A tryptophan on a β-strand, flanked by an acidic helix, marked the site addressed here on a DUF2249 domain-containing protein from Carboxydocella. The binder was a nanobody, numbered sequentially along its chain. All structures and changes in binding came from prediction, not experiment.

Target sequence: MSDWQVDLRNLHGQKKVERVKEVVSQVGPVDTLNIVFDRVDPVFTDEVVDILEENGFAWQPKGSEEGYYIQARRLH

Starting nanobody: EVQLQASGGGLVQPGGSLRLSCAASGITGIIYWMSWYRQAPGKQREVVATILGSGRKSYQDSVEGRFTISRDMAKNTVYLQMNSLKPEDTAVYFCNAFISDEGNRDYWGQGTQVTVSS

The two are predicted to dock like this:
Amino acid sequence: MSDWQVDLRNLHGQKKVERVKEVVSQVGPVDTLNIVFDRVDPVFTDEVVDILEENGFAWQPKGSEEGYYIQARRLH
Amino acid sequence: EVQLQASGGGLVQPGGSLRLSCAASGITGIIYWMSWYRQAPGKQREVVATILGSGRKSYQDSVEGRFTISRDMAKNTVYLQMNSLKPEDTAVYFCNAFISDEGNRDYWGQGTQVTVSS
């Protein structure tokens, strides 16, 4: 069981999307993926959620002091 | 100050239904999402369902197909329709909201008890 973290705060534009796509292919069924954002962007959040759902992940947004993150777990 | 008022819990038999409500008041910003969590005795609090500001919904695997999260945007109220209830659904249910006001803030309501017992 592994905890994965993808920090999007240091990336710009489409590189954020590409990074998420790259990492989701590596996350196993007992692993946890945390995707870290520095602020809420509804359009970008929906785009990340689309990627997660297309790859069979359950997802949950969670707040933090400096932004938020999405906690995701592959269902199958 | 933002307050979340949860209601609708109770005692039901297996196979029964309940509808939880969570009304948010004192809102001065944008609600980014609202969620229902639950906590059973001796277990960690876990997310049950979430609805984003865009209307996107997510469910815990064990409740998908049985529970439905929805909202009334005019009332800033979120609902959890719980059908086909099982003893495993017994828990205290908590409403949660993440709201853009003086910084992104995470708010929690008081719990409401749901007991499913034959």

In the starting model, CDR2 residues Leu52, Arg56 and Ser58 gathered around that tryptophan, the target's Trp59, and Arg56 also formed salt bridges with target Asp50 and Glu53. The binder's Trp33 lay further along the strand, while its Tyr32 and Phe98 met Val40 in a target loop. Each design was made from the template, meaning the best sequence so far.

The first design, Ser35→Gly/Ser54→Pro/Phe98→His, was predicted to bind far more weakly. In the template, Ser35 in CDR1 grazed target Gln60, Ser54 in CDR2 hydrogen-bonded to target Asp46, and Phe98 in CDR3 covered target Val40 and Gly63. The variant could not be placed reliably, so altered backbone flexibility from glycine and proline was only one possible cause.

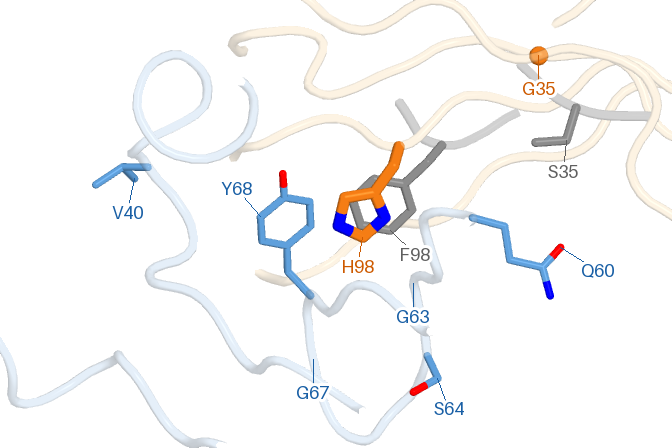
Phe98→His and Ser35→Gly near target Val40, Gln60 and Gly63, with old side chains gray, new ones orange and target residues blue. In every panel, a dashed line is a polar contact in that particular model; the text follows the consensus of the predictions, so the two can differ.

With Ser35→Glu/Ser58→Asp, predicted affinity fell steeply. Ser58 had rested on target Trp59 and hydrogen-bonded to its backbone. Again no dependable complex emerged, although extra negative charge may have been poorly tolerated near an acidic surface.

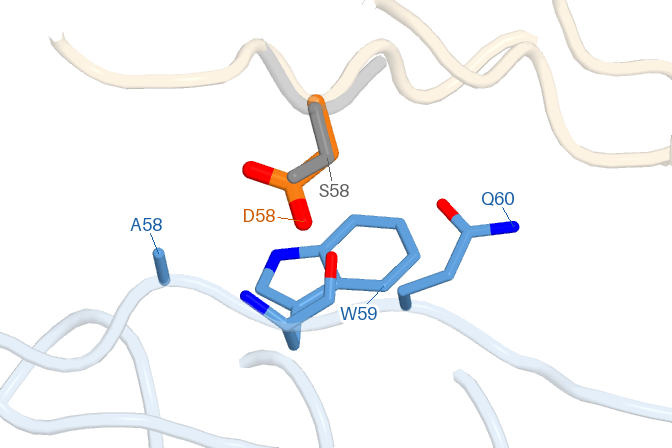
Ser58→Asp, laid onto the template's pose, beside target Ala58, Trp59 and Gln60.

Trp33→Phe/Asn104→Leu was predicted to bind more tightly and became the template. In CDR1, the smaller ring kept target Pro61, Lys62 and Tyr68 but released Gly63. In CDR3, leucine reached target Val40 where asparagine had lacked a steady partner, a plausible hydrophobic gain. Framework Asp61 also formed a salt bridge with target Arg73. This design alone could not apportion the credit.

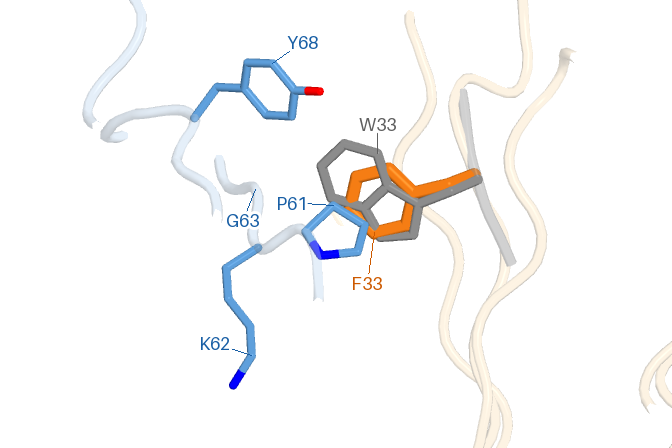
Trp33→Phe among target Pro61, Lys62, Gly63 and Tyr68.

Tyr32→Val/Phe98→His/Leu104→Asn was computed to be strongly unfavorable. Valine in CDR1 still met target Val40 but exchanged Pro42 for Tyr68, while the new histidine and asparagine both left Val40. The binder's Phe33 also lost target Tyr68. Thinner nonpolar cover over this patch probably contributed.

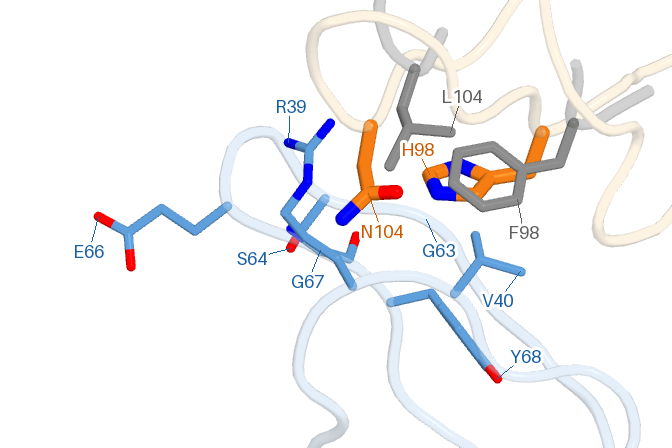
Phe98→His and Leu104→Asn near target Val40, Gly63, Gly67 and Tyr68.

Ser54→Trp/Asp106→Ser left predicted affinity about the same, and the template stood. Tryptophan preserved the hydrogen bond to target Asp46 and spread over Val40, Pro42 and Thr45. Losses may have offset this: the binder's Tyr32 left target Pro42, its Asp61 salt bridge opened, and CDR3 position 106 came away from target Ser64.

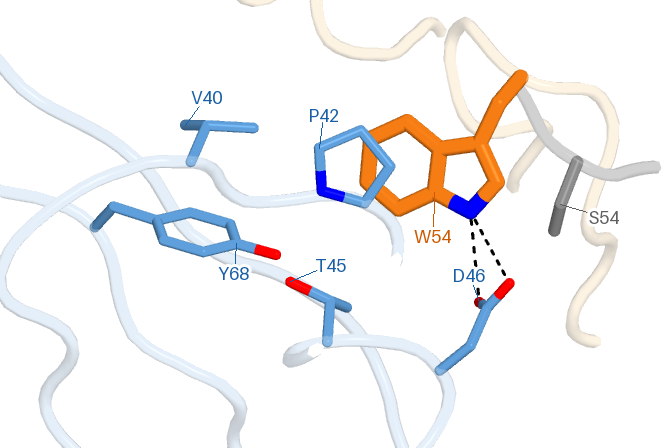
Ser54→Trp beside target Val40, Pro42, Thr45 and Asp46.

Ser54→Trp/Ser58→Thr was computed to be roughly neutral and was not kept. The indole made the same contacts as before, and Tyr32 and Asp61 of the binder suffered the same losses. Threonine, which retains a hydroxyl, simply reproduced serine's packing and backbone hydrogen bond at target Trp59.

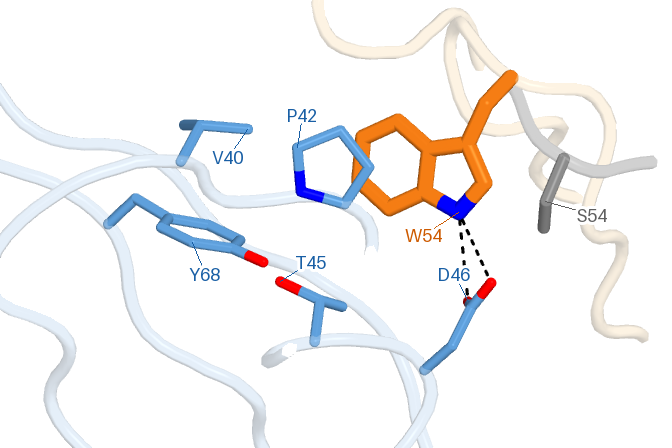
Ser54→Trp with target Pro42, Thr45, Asp46 and Tyr68.

Tyr32→Asp/Leu104→Asn was far less likely to bind, by the model. Aspartate stayed against target Val40 but lost Pro42, and asparagine found no lasting partner. Both mutations put polar groups where larger, more hydrophobic ones had met Val40, and a valine offers a carboxylate nothing to replace its surrounding water.

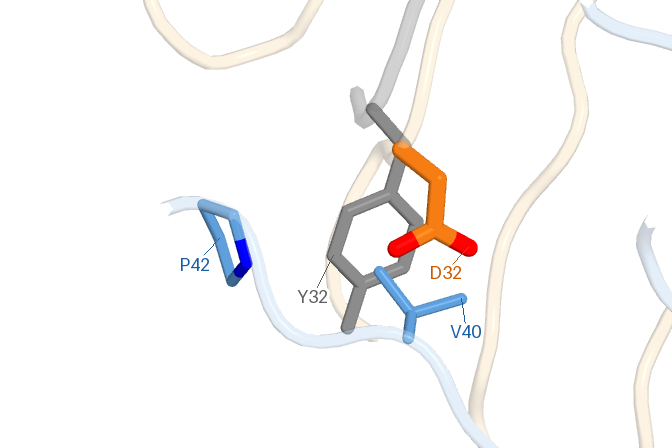
Tyr32→Asp next to target Val40 and Pro42.

Predicted affinity decreased with Phe33→Trp/Leu104→Asn/Asp106→Glu. Tryptophan regained target Gly63, but CDR3 loosened: position 104 left target Val40, position 106 left target Ser64, and Phe98 lost target Ser64 and Tyr68. The larger CDR1 ring apparently could not make up for this.

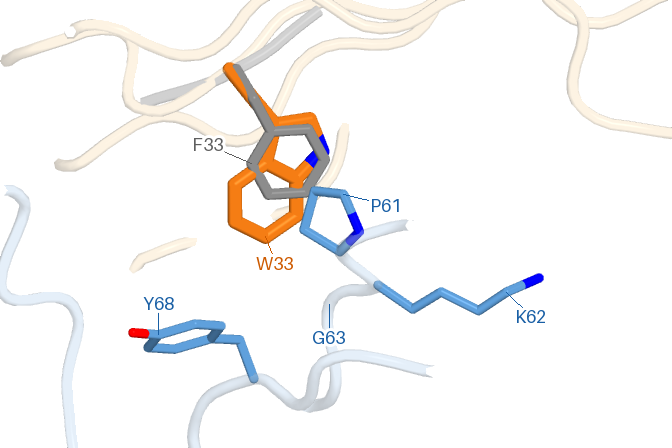
Phe33→Trp against target Pro61, Lys62, Gly63 and Tyr68.

Leu104→Asn/Asp106→Glu was predicted to bind much more weakly. The new side chains only brushed target Val40 and Gly63, respectively. This design differed from the previous one only in keeping Phe33, yet fared worse, which suggested that the earlier gain owed more to Leu104 than to the smaller ring.

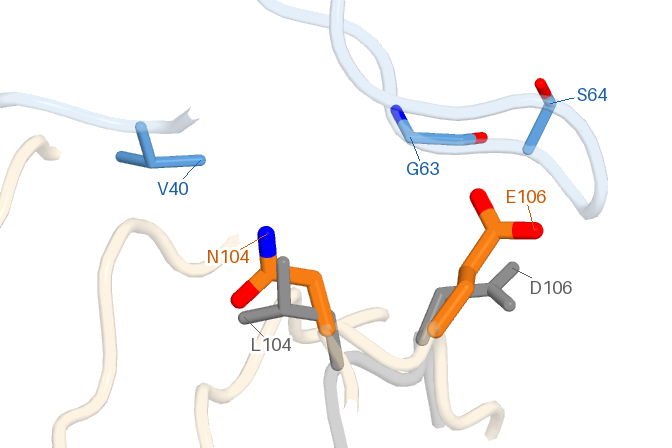
Leu104→Asn and Asp106→Glu near target Val40, Gly63 and Ser64.

With Ser54→Trp/Ser58→Thr/Asp106→Ser, predicted affinity rose, and all three mutations entered the template. Tryptophan again covered target Val40, Pro42, Thr45 and Asp46, threonine now touched target Gln60 as well as Trp59, and serine skimmed target Gly63. Framework Asp61 reached target Leu75, while the binder's Phe98 and Leu104 no longer lay on Val40. Neither pair tried earlier had helped, so the benefit seemed to depend on the combination.

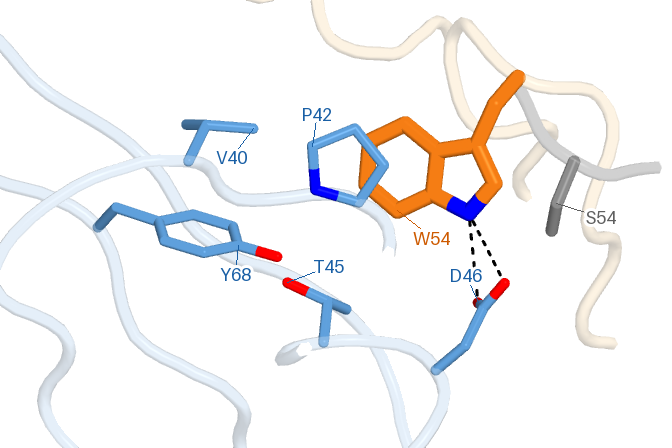
Ser54→Trp facing target Val40, Pro42, Thr45 and Asp46.

Leu52→Ile/Leu104→Asp was computed to be unfavorable. Isoleucine in CDR2 kept target Trp59 and Pro61, and aspartate, like the leucine it replaced, only grazed target Ser64 and Glu65. The contacts did not explain the result, though a poorer fit from β-branching or repulsion from Glu65 was conceivable.

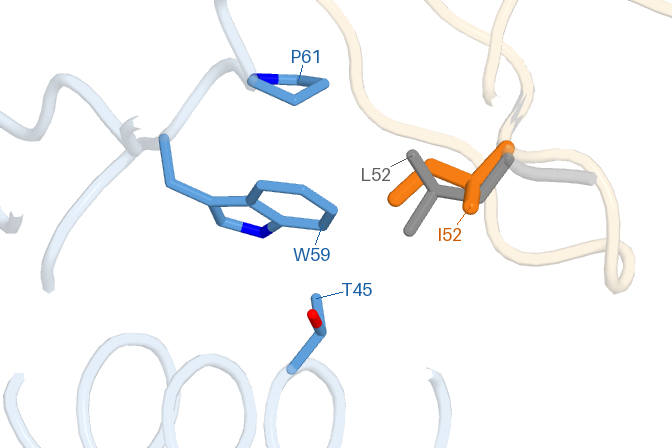
Leu52→Ile beside target Thr45, Trp59 and Pro61.

Predicted affinity fell sharply for Tyr32→Leu/Trp54→Ser/Thr58→Ser. Leucine still met target Val40 and both serines kept their hydrogen bonds, but the indole's broad cover and threonine's contact with target Gln60 disappeared. Framework Tyr37 also lost a hydrogen bond to target Lys62. The packing around the CDR2 hydrogen bonds probably mattered, although removing the tyrosine ring may have shared the blame.

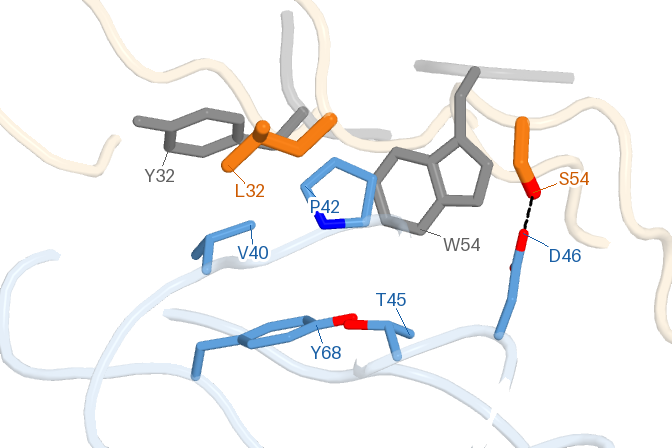
Trp54→Ser and Tyr32→Leu near target Val40, Pro42, Thr45 and Asp46.

Gly53→Asn/Ile99→Leu was more likely to bind, by the model, and was carried forward. Neither position, in CDR2 and CDR3 respectively, had a steady target partner before or after, and the binder's Arg56 even lost target Val49. The contacts therefore gave no explanation. An indirect effect on loop shape was possible.

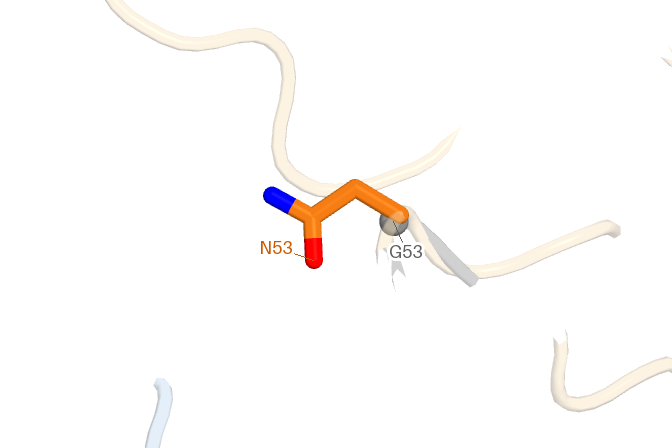
Gly53→Asn, with no target residue close enough to be drawn.

Phe33→Leu/Leu104→Gln was predicted to bind more weakly. Leucine at 33 held target Pro61 but fell short of Lys62 and Tyr68, which a flat aromatic ring had spanned. Position 104, by now resting on target Gly67, made only glancing contact with Ser64 and Glu65 as glutamine. Either loss could have been responsible.

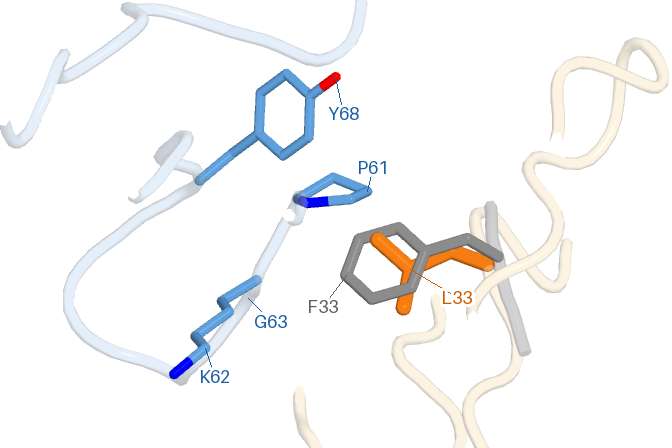
Phe33→Leu with target Pro61, Lys62, Gly63 and Tyr68.

For Tyr59→Phe/Phe98→Leu, predicted affinity was essentially unchanged, and the template was retained. Binder position 59, in CDR2, hardly touched target Gln60 with or without its hydroxyl. Leucine at 98 kept target Gly63 while giving up Ser64 and Tyr68, suggesting that a smaller nonpolar group could suffice there.

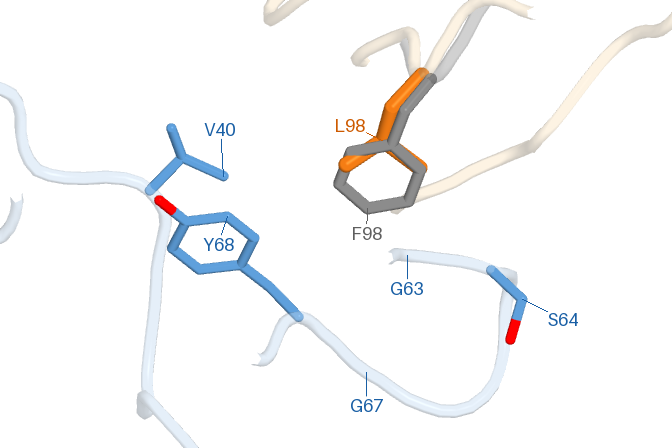
Phe98→Leu near target Gly63, Ser64 and Tyr68.

Tyr32→His/Tyr59→Asp/Phe98→Met was less likely to bind, by the model. Histidine kept target Val40, aspartate stayed at the fringe of target Gln60, and methionine held only target Gly63. Since leucine had shed the same contacts at 98 without evident cost, the greater polarity at binder positions 32 and 59 was a reasonable suspect.

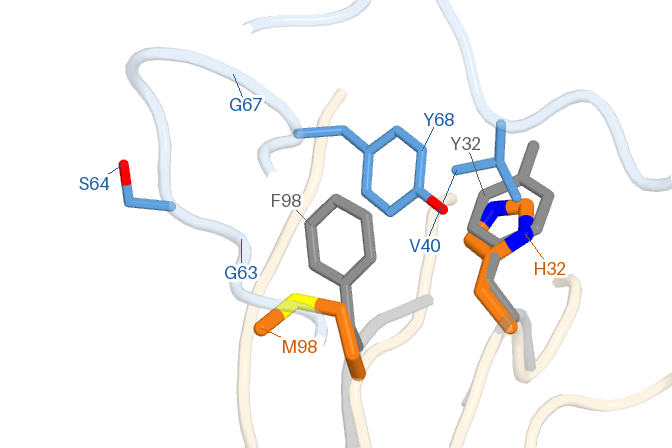
Phe98→Met and Tyr32→His among target Val40, Gly63, Ser64 and Tyr68.

Phe33→Tyr/Thr50→Val was computed to be highly unfavorable. Tyrosine kept the ring's contacts and added a hydrogen bond to the backbone of target Gly63. Valine in CDR2 still touched target Pro61 but lacked the hydroxyl that had bonded to Gln60. That target glutamine now bonded to the binder's Tyr37 and parted from its Thr58. The new bonds apparently did not repay the loss of threonine's hydroxyl or the cost of accommodating tyrosine's.

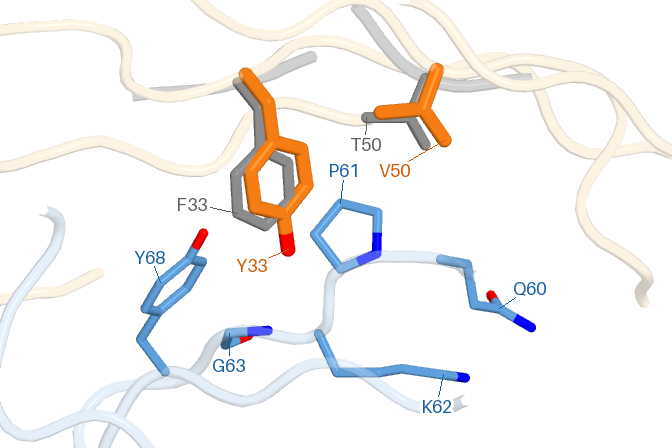
Phe33→Tyr and Thr50→Val beside target Gln60, Pro61, Gly63 and Tyr68.

With Thr58→Ser/Leu104→Pro, predicted affinity decreased. Serine kept its hold on target Trp59 and traded packing against Gln60 for a hydrogen bond, while proline touched target Glu65 and Gly67. The contacts showed no obvious deficit. Proline may have constrained CDR3, or threonine's methyl group may have been missed.

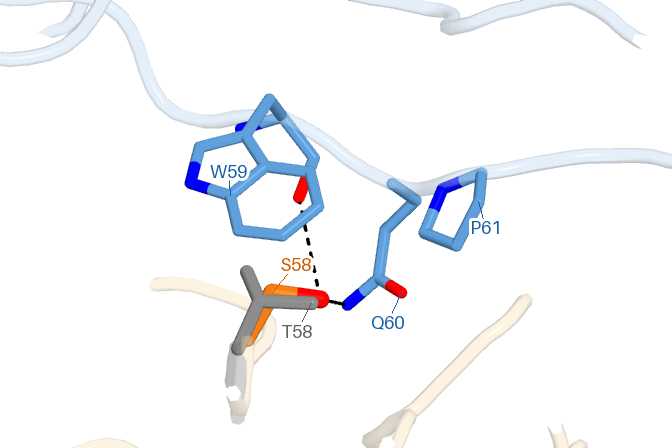
Thr58→Ser alongside target Trp59, Gln60 and Pro61.

The best design overall carried Trp33→Phe/Gly53→Asn/Ser54→Trp/Ser58→Thr/Ile99→Leu/Asn104→Leu/Asp106→Ser. It was predicted to bind far more tightly than the starting nanobody, and its interface was modelled with confidence.

Final nanobody: EVQLQASGGGLVQPGGSLRLSCAASGITGIIYFMSWYRQAPGKQREVVATILNWGRKTYQDSVEGRFTISRDMAKNTVYLQMNSLKPEDTAVYFCNAFLSDEGLRSYWGQGTQVTVSS

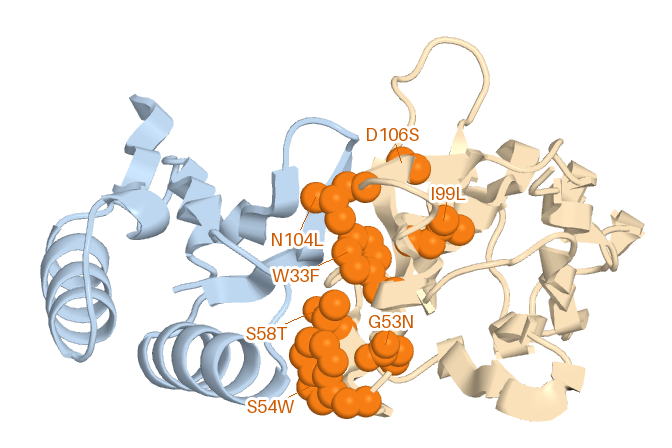
The whole final complex, with the target pale blue, the binder pale orange and side chains that differ from the start as orange spheres.

The predictions favored a binder that held the target's Trp59 strand and neighboring helix mainly through CDR2. Small hydroxyl-bearing residues suited the strand, with Thr50 bonding to target Gln60 and Thr58 to the backbone of target Trp59, while nonpolar Leu52 lay against target Trp59 and Pro61. Arg56, never varied, supplied positive charge to target Asp46, Asp50 and Glu53. A large aromatic at binder position 54 covered the start of the helix, though it helped only alongside Thr58 and Ser106.

Around this core, the models favored tyrosine at binder position 32 against target Val40, phenylalanine or tryptophan at 33 over target Pro61 and Tyr68, and nonpolar side chains at 98 and 104. Because mutations always came in groups, the warnings remained inferences: the predictions disfavored added acidic residues, polar groups or proline in place of Leu104, histidine at 98, smaller side chains at 32 or 33, and removing the Thr50 hydroxyl while adding one at 33.